# Reshaping a minibinder for the Giardia PHF5-like protein

The starting design is a helical minibinder of 92 residues that rests its third and fourth helices against the PHF5-like protein of Giardia intestinalis.

Target sequence: MNSLQVCRGYTGSFVGHVCSSCEGRCVSCEASERGAASCRVAQICRVCSQRPRRACVLCGLPGTTLAYYCERCVMLEKDRDGCPVRISE

Starting design: SLEAMERVRRLIRLYAAEGPSEEIKMRIARTIARNFMRADMNEVNRALQAIVKEVAGGDESVANMLYDLIDQALVPVFKLLEEKERRQRANQ

Modelled complex:
């Protein structure tokens, strides 16, 4: 997991998802306590939306809930850094 | 509301039958935003997934098209919901 890269591709077309174990975690900073106050739904690029469909942004397991950025990451504009999907090196 | 979700189901069936359509996608988005403004969006997401599975009937190609539909339609839904919240704050 520590060797994963972030996609950073262009967004605007698809919402992202997280798996049940990642539910409530911010897709940028991964903090779970701030994710309970979910601030902004995360968007992902078309490539990541289809590889595979609805895979968890953080870990790649099947997604079950919507992906969010927390309030602090939105204030820091981390939601504008492109697609947050983690990909293998 | 049950009536609103039934309208969404019919639109998803139409999308599956006629193929991808921006008009149908936007009608779905507007219906959701209008009728589920205060709903838990994870529950709406789960209901949409259930409809996709029902309509696709085990056809993987159709299911993929419909998952793409609902995941794209939710983008304008969230934009509409954010706009309503911003307008409400400005009025207070």
């Amino acid at each position: 997991m520590n060797s994963l890269q972030v996609c950073r591709g262009y967004t605007g077309s698809f919402v992202g998802h997280v798996c049940s174990s990642c539910e409530g975690r911010c897709v940028s900073c991964e903090a779970s306590e701030r994710g309970a106050a979910s601030c902004r739904v995360a968007q992902i690029c078309r490539v990541c939306s289809q590889r595979p469909r609805r895979a968890c942004v953080l870990c790649g397991l099947p997604g079950t809930t919507l992906a969010y950025y927390c309030e602090r990451c939105v204030m820091l504009e981390k939601d504008r850094d492109g697609c947050p999907v983690r990909i293998s090196e | 509301s049950l009536e609103a979700m039934e309208r969404v189901r019919r639109l998803i069936r139409l999308y599956a039958a006629e193929g991808p359509s921006e008009e149908i996608k936007m009608r779905i988005a507007r219906t959701i935003a209008r009728n589920f403004m205060r709903a838990d969006m994870n529950e709406v997401n789960r209901a949409l997934q259930a409809i996709v599975k029902e309509v696709a009937g085990g056809d993987e190609s159709v299911a993929n098209m419909l998952y793409d539909l609902i995941d794209q339609a939710l983008v304008p839904v969230f934009k509409l919901l954010e706009e309503k919240e911003r307008r409400q704050r400005a009025n207070q």

All structures and binding effects here are computed estimates, and confirming them would take experiments.

Helix 4 makes most of the contacts. Its Asp68 and Asp71 form salt bridges with the target's Arg53 and Arg54, while its Leu74, Val75 and Phe78 cover a hydrophobic patch made of the target's Phe14, Val15, Val41 and Leu66. Helix 3 adds hydrogen bonds through Asn42, Asn45 and Gln49.

Each trial makes one swap in the binder and is compared with the working design, the best version up to that point.

## Trial 1: Asn45Thr

Asn45, on helix 3, hydrogen-bonds to the target's His17 and Arg54 and leans against its Leu66. Swapping in threonine brings a large predicted loss, and the model finds no reliable placement for the binder. Threonine is shorter and branches near the backbone, so it probably cannot reproduce the amide's hydrogen bonds. Asn45 stays.

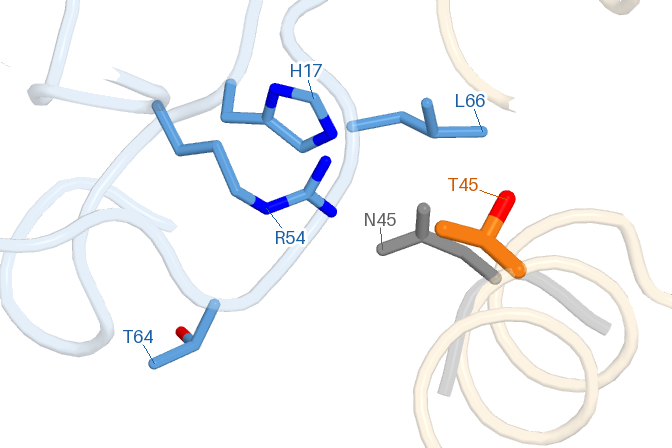
Asn45Thr, with the old side chain in gray, the new one in orange, and target His17, Arg54, Thr64 and Leu66 in blue. Only one of the repeated predictions is pictured each time, with dashes for its possible hydrogen bonds; a bond that most other predictions lack is treated as absent in the text.

## Trial 2: Glu43Arg

This swap reverses the charge of Glu43, a helix 3 residue with no lasting target contact. The variant is more likely to bind, by the model, and becomes the working design.

Arg43 makes no lasting contact either, but its neighbors rearrange. The binder's Arg38 gains hydrogen bonds to the backbone of target Ser38 and Cys39. Its Asn42 leaves target Thr65 and Leu66 to bond with target Tyr68, and its Asn45 loses the bond to target Arg54. The benefit appears indirect, perhaps a change in how helix 3 settles.

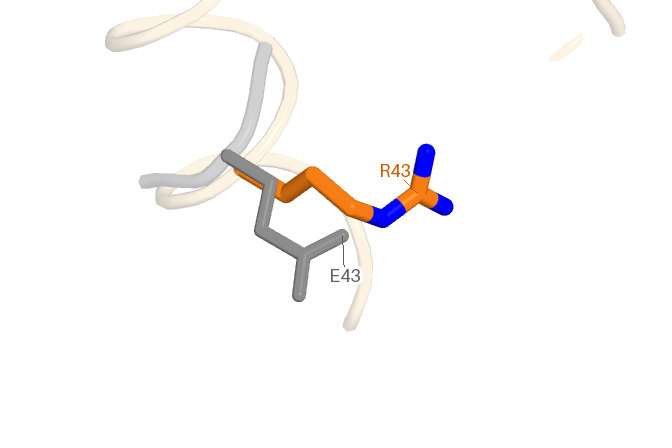
Glu43Arg, with no target residue near enough to draw.

## Trial 3: Asn42Val

The binder's Asn42 now hydrogen-bonds to target Tyr68. With valine there, the design is less likely to bind, by the model. Val42 only grazes target Thr65, and the binder's Phe78 loses contact with Tyr68, although its Asp68 gains packing against target Arg53. The missing amide or valine's poorer fit in a helix could be responsible. The swap is dropped.

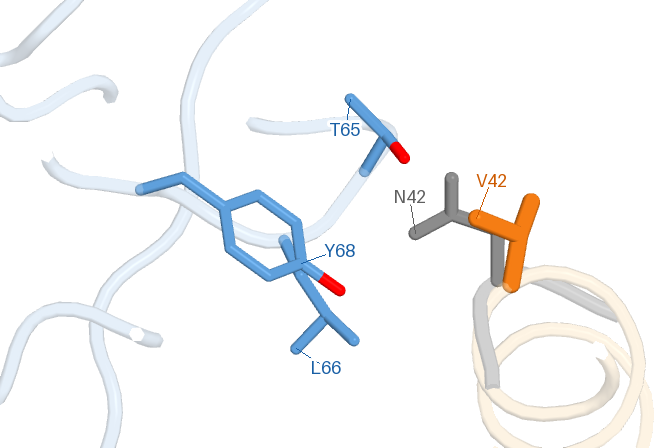
Asn42Val beside target Thr65, Leu66 and Tyr68.

## Trial 4: Asp71Arg

Asp71, on helix 4, lies against target Val15 and Arg54, sharing a backbone-to-backbone hydrogen bond with the first and a salt bridge with the second. Arginine causes a large predicted loss and leaves no trustworthy bound structure. A long, positive side chain would probably repel the arginine that aspartate attracts. Asp71 is kept.

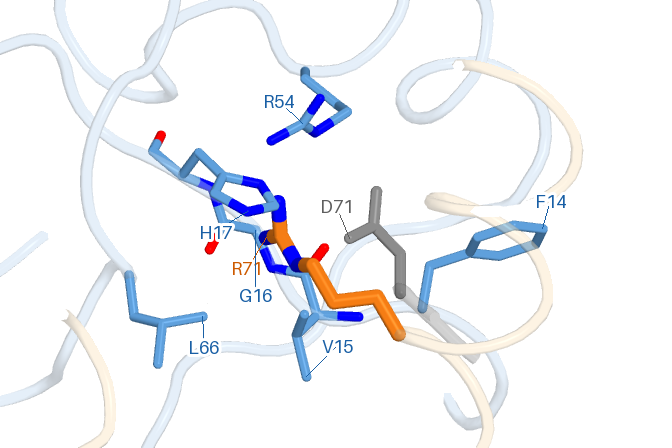
Asp71Arg laid onto the earlier design's pose, near target Phe14, Val15, His17 and Arg54.

## Trial 5: Asp71Phe

The same aspartate, partner to target Val15 and Arg54, now becomes an uncharged aromatic. By the model, this variant is far less likely to bind, and its position on the target is uncertain. Phenylalanine cannot form the salt bridge and may crowd the target loop, which suggests that avoiding repulsion is not enough. The working design is unchanged.

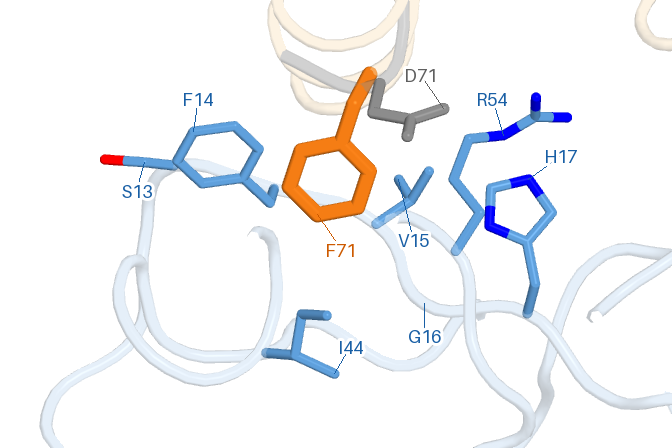
Asp71Phe superimposed on the earlier design's pose, with target Phe14, Val15, His17 and Arg54.

## Trial 6: Phe78Val

Farther along helix 4, the ring of Phe78 spans target Val41, Leu66 and Tyr68. Shrinking it to valine gives a predicted loss.

Of those partners, Val78 reaches only Val41. The binder's Arg38 also loses its bonds to the target backbone, its Asn42 shifts from target Tyr68 to Leu66, and its Glu82 meets target Arg40. Valine is hydrophobic but seems too small to cover the patch, so Phe78 remains.

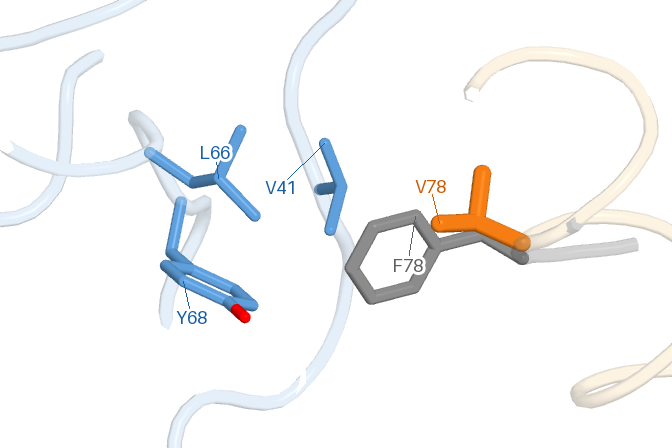
Phe78Val facing target Val41, Leu66 and Tyr68.

## Trial 7: Glu23Lys

Glu23 sits on helix 2 and has no persistent contact with the target. Turning it into lysine yields a predicted gain, and the working design now carries Lys23 along with Arg43.

Lysine does not engage the target either, and the binder's Asn42 loses its hydrogen bond to target Tyr68. The contacts do not explain the gain, though altered charge interactions within the binder are one possibility.

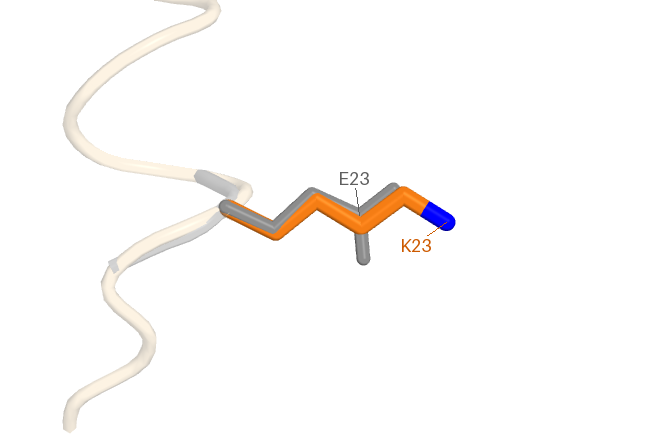
Glu23Lys, too far from the target for any of its residues to appear.

## Trial 8: Arg7Glu

Arg7, on helix 1, also lacks a regular partner on the target. Reversing its charge leaves predicted binding about the same. Glu7 makes no lasting contact, and the position seems indifferent to which of these charges it carries. The swap is not carried forward.

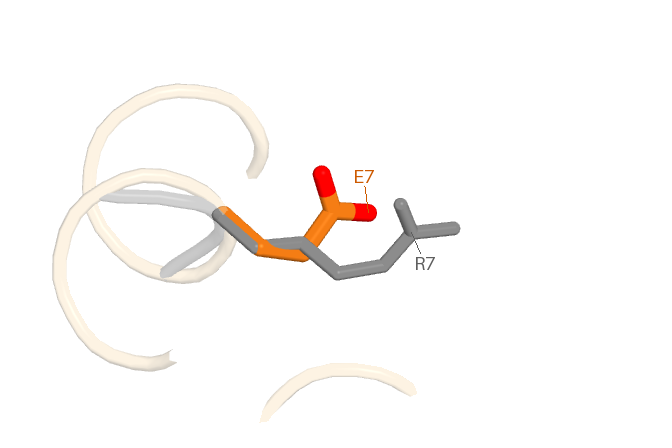
Arg7Glu, with no target residue in drawing range.

## Trial 9: Tyr67Phe

Tyr67 of helix 4 rests against target Arg54, and this swap removes only its hydroxyl. The variant is about as likely to bind as before, by the model. Phe67 keeps the contact, suggesting that the ring supplies the packing and the hydroxyl adds little. The working design retains tyrosine.

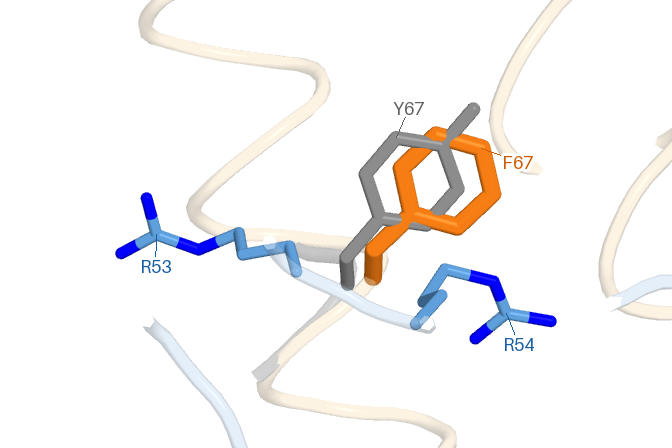
Tyr67Phe alongside target Arg53 and Arg54.

## Trial 10: Met41Trp

Met41, on helix 3, just brushes target Leu66 and Tyr68. Tryptophan produces a large predicted loss and is set aside.

Despite its size, Trp41 touches those residues only lightly. The binder's Arg38 loses its bond to the backbone of target Cys39, while its Asn42 and Asp68 pick up contacts with target Thr65 and Gln50. The rigid ring may disturb the seating of helix 3 without adding useful packing.

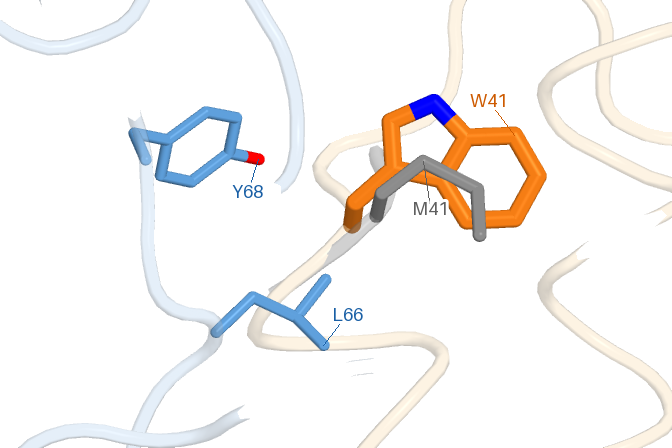
Met41Trp near target Leu66 and Tyr68.

## Trial 11: Leu74Ala

Leu74, on helix 4, nestles against target Val15. Trimmed to alanine, it leaves the design less likely to bind, by the model. Ala74 still reaches Val15, but the binder's Asp71 no longer packs against that residue. Leucine's bulk probably keeps this part of the interface snug, and it stays.

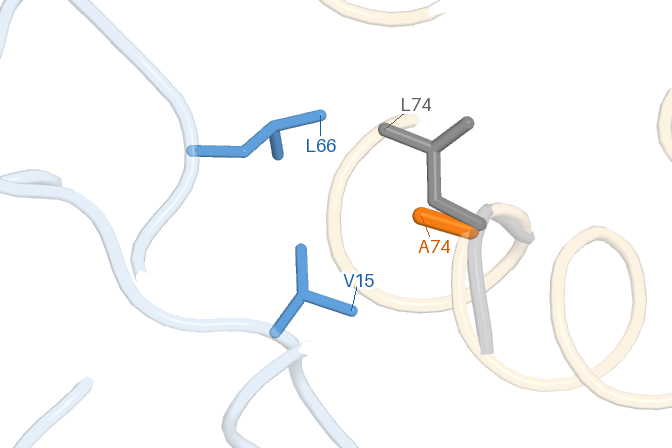
Leu74Ala with target Val15 and Leu66.

## Trial 12: Gln72Glu

Gln72 lies on helix 4 against target Phe14. Glutamate, similar in shape but negatively charged, brings no real predicted change. It preserves the Phe14 contact and adds a salt bridge to target Arg46. That attraction may only repay the cost of pulling water away from the charges. Gln72 is retained.

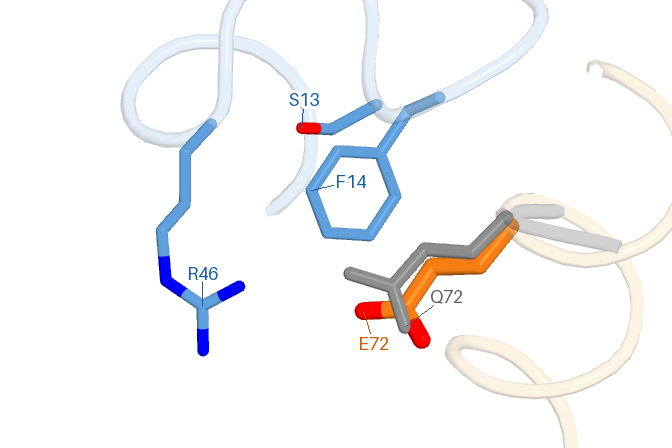
Gln72Glu next to target Ser13, Phe14 and Arg46.

## Trial 13: Phe78Pro

Proline replaces the binder's ring over target Val41, Leu66 and Tyr68. The predicted loss is large, and Phe78 stays.

Pro78 holds on to Val41 alone. The binder's Val75 parts from target Gln43 and its Arg38 from target Cys39, and new hydrogen bonds elsewhere do not compensate. Besides covering less surface, proline lacks the backbone hydrogen that a helix relies on, so it probably distorts helix 4.

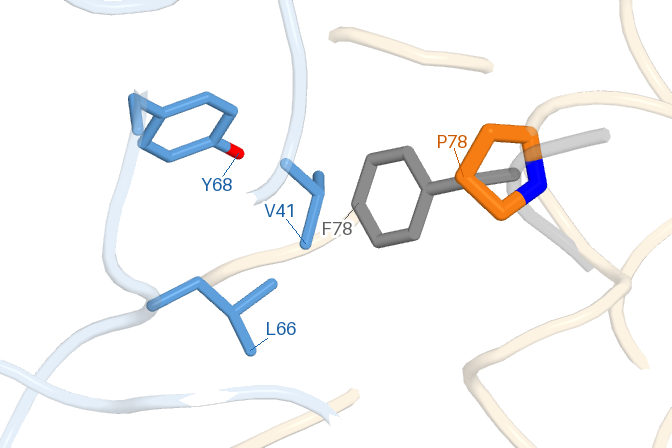
Phe78Pro opposite target Val41, Leu66 and Tyr68.

## Trial 14: Val75Ser

Val75, on helix 4, fits against target Phe14 and Gln43. The model finds a serine version less likely to bind.

Ser75 hydrogen-bonds to Gln43 and to the backbone of target Ser13, and the binder's Gln72 also engages Ser13. However, valine's packing is gone. Nonpolar contact is apparently worth more here than these added polar bonds, so the working design keeps Val75.

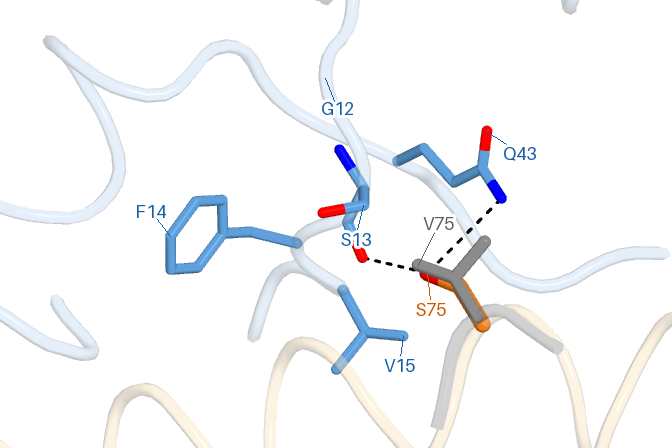
Val75Ser among target Gly12, Ser13, Phe14, Val15 and Gln43.

## Trial 15: Met41Pro

This trial puts proline at the binder's Met41, which skims target Leu66 and Tyr68. The result is a predicted loss, and methionine remains.

Pro41 keeps those faint contacts, and helix 4 gains others with target Gly12, Val15 and Arg40. The binder's Arg38, though, loses its bond to target Cys39. Proline may alter the nearby turn of helix 3 that positions this arginine.

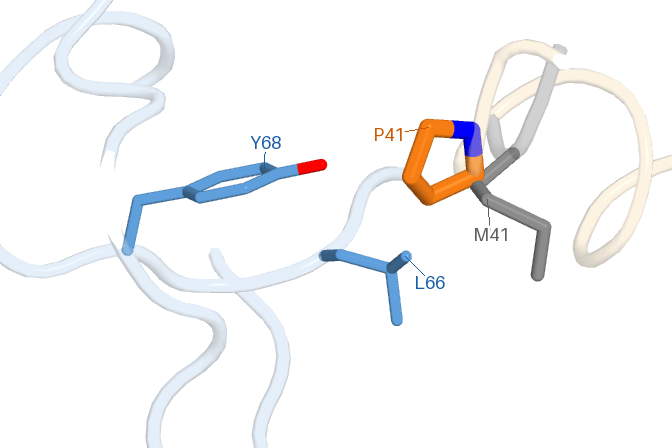
Met41Pro beside target Leu66 and Tyr68.

## Trial 16: Gln72Leu

The binder's Gln72, which touches target Phe14, is exchanged for hydrophobic leucine. The design becomes much less likely to bind, by the model, and the swap is discarded.

Leu72 contacts both Ser13 and Phe14 on the target, while the binder's Asn42 and Asp68 reach target Thr65 and Gln50. These contacts do not account for the loss. Since glutamate is tolerated, the position may need a polar tip that interacts well with water.

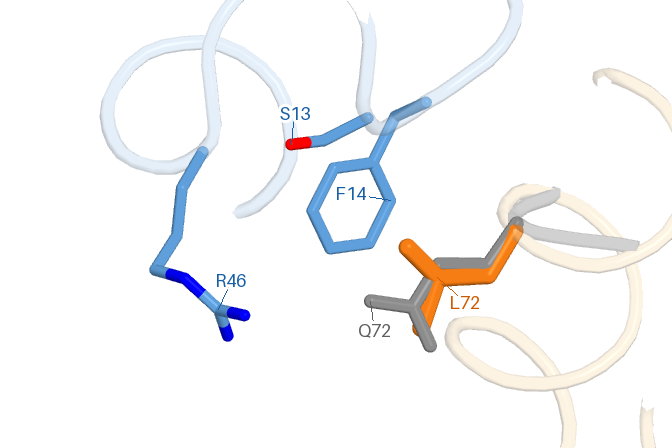
Gln72Leu with target Ser13, Phe14 and Arg46.

## Trial 17: Val75Gly

Glycine removes the side chain that the binder's Val75 presses against target Phe14 and Gln43. A large predicted loss follows. Gly75 scarcely reaches target Val15 and Gln43, although the binder's Gln72 gains a hydrogen bond to target Ser13. The packing disappears as it does with serine, and glycine's flexibility may also loosen the helix. Valine stays.

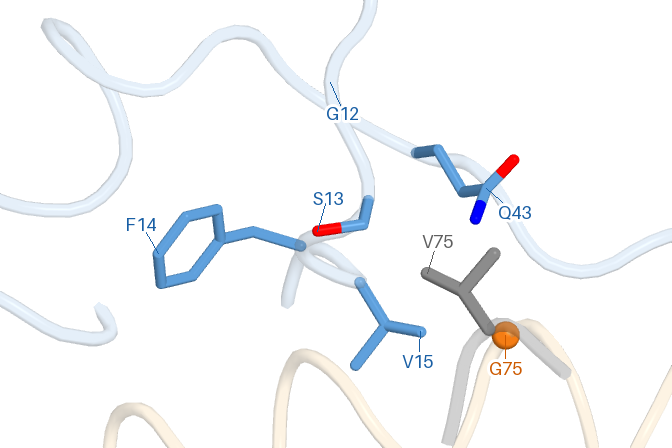
Val75Gly near target Ser13, Phe14, Val15 and Gln43.

## Trial 18: Asp71Glu

The binder's Asp71 holds the backbone of target Val15 and pairs with target Arg54. Glutamate keeps the charge and adds one carbon. By the model, the variant is far less likely to bind.

Glu71 preserves the Val15 contacts and touches target His17, but its salt bridge moves to target Arg53. Among other shifts, that arginine leaves the binder's Asn64 and meets its Tyr67. Together with the arginine and phenylalanine results, this suggests that both length and charge matter here. Asp71 remains.

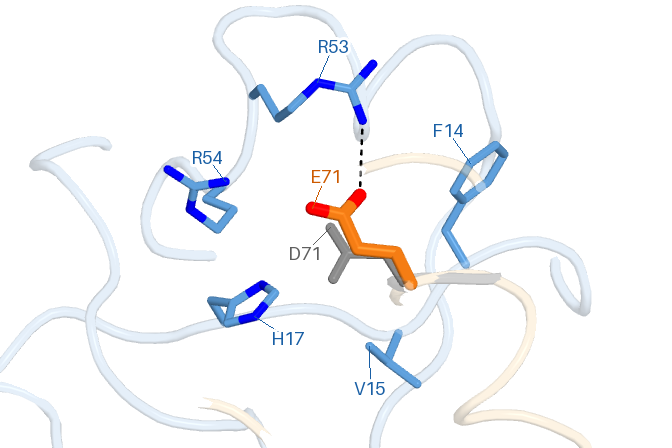
Asp71Glu amid target Phe14, Val15, His17, Arg53 and Arg54.

## Trial 19: Phe78Glu

Here a charged side chain replaces the binder's Phe78 over target Val41, Leu66 and Tyr68. The swap is a predicted loss and is not adopted.

Glu78 lies against target Arg40 and Val41, giving up Leu66 and Tyr68, and the binder's Arg38 again loses its bond to target Cys39. As with valine and proline, the likely problem is incomplete coverage of the hydrophobic patch.

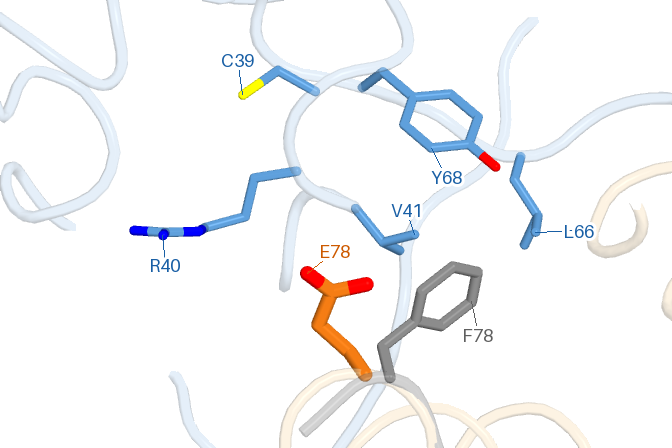
Phe78Glu with target Cys39, Arg40, Val41, Leu66 and Tyr68.

## The final design: Glu23Lys and Glu43Arg

The best design overall carries Glu23Lys and Glu43Arg: SLEAMERVRRLIRLYAAEGPSEKIKMRIARTIARNFMRADMNRVNRALQAIVKEVAGGDESVANMLYDLIDQALVPVFKLLEEKERRQRANQ

It is far more likely to bind than the starting design, by the model, and its interface is predicted with confidence. Neither new residue makes a lasting target contact. Helix 4 keeps its original partners, with Phe78 also reaching target Tyr68 and Glu82 forming a salt bridge to target Arg40. On helix 3, Arg38 bonds to the backbone of target Cys39.

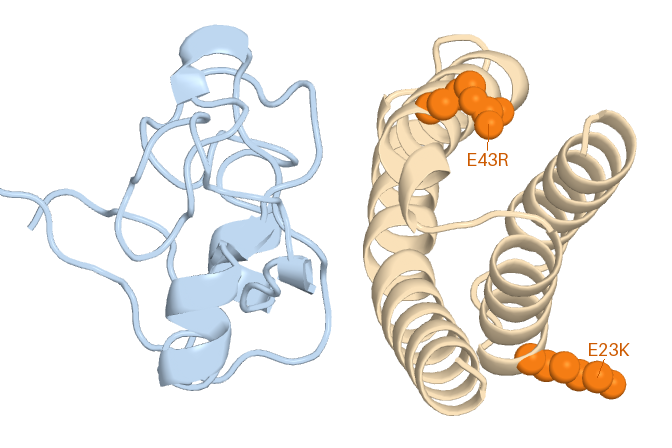
The final complex, with the target in pale blue, the binder in pale orange, and the Glu23Lys and Glu43Arg side chains as orange spheres.

## What this target wants from a binder

The predictions favor a precisely placed acid beside a hydrophobic stripe on helix 4. Binder position 71 calls for aspartate, which pairs with target Arg54 while its backbone bonds to target Val15. The stripe does best with leucine at 74 against target Val15, valine at 75 against target Phe14 and Gln43, and phenylalanine at 78 across target Val41, Leu66 and Tyr68. Binder position 72 accepts polar glutamine or glutamate, and 67 takes tyrosine or phenylalanine.

On helix 3, the model prefers asparagine at 45 and 42 and flexible methionine at 41. It also favors positive residues over glutamate at binder positions 23 and 43, apparently for indirect reasons.

The changes to avoid, by these predictions, are replacing Asp71 even with glutamate, shortening Asn45, shrinking the stripe or making it polar, putting leucine at 72 or tryptophan at 41, and introducing proline or glycine where the helices meet the target.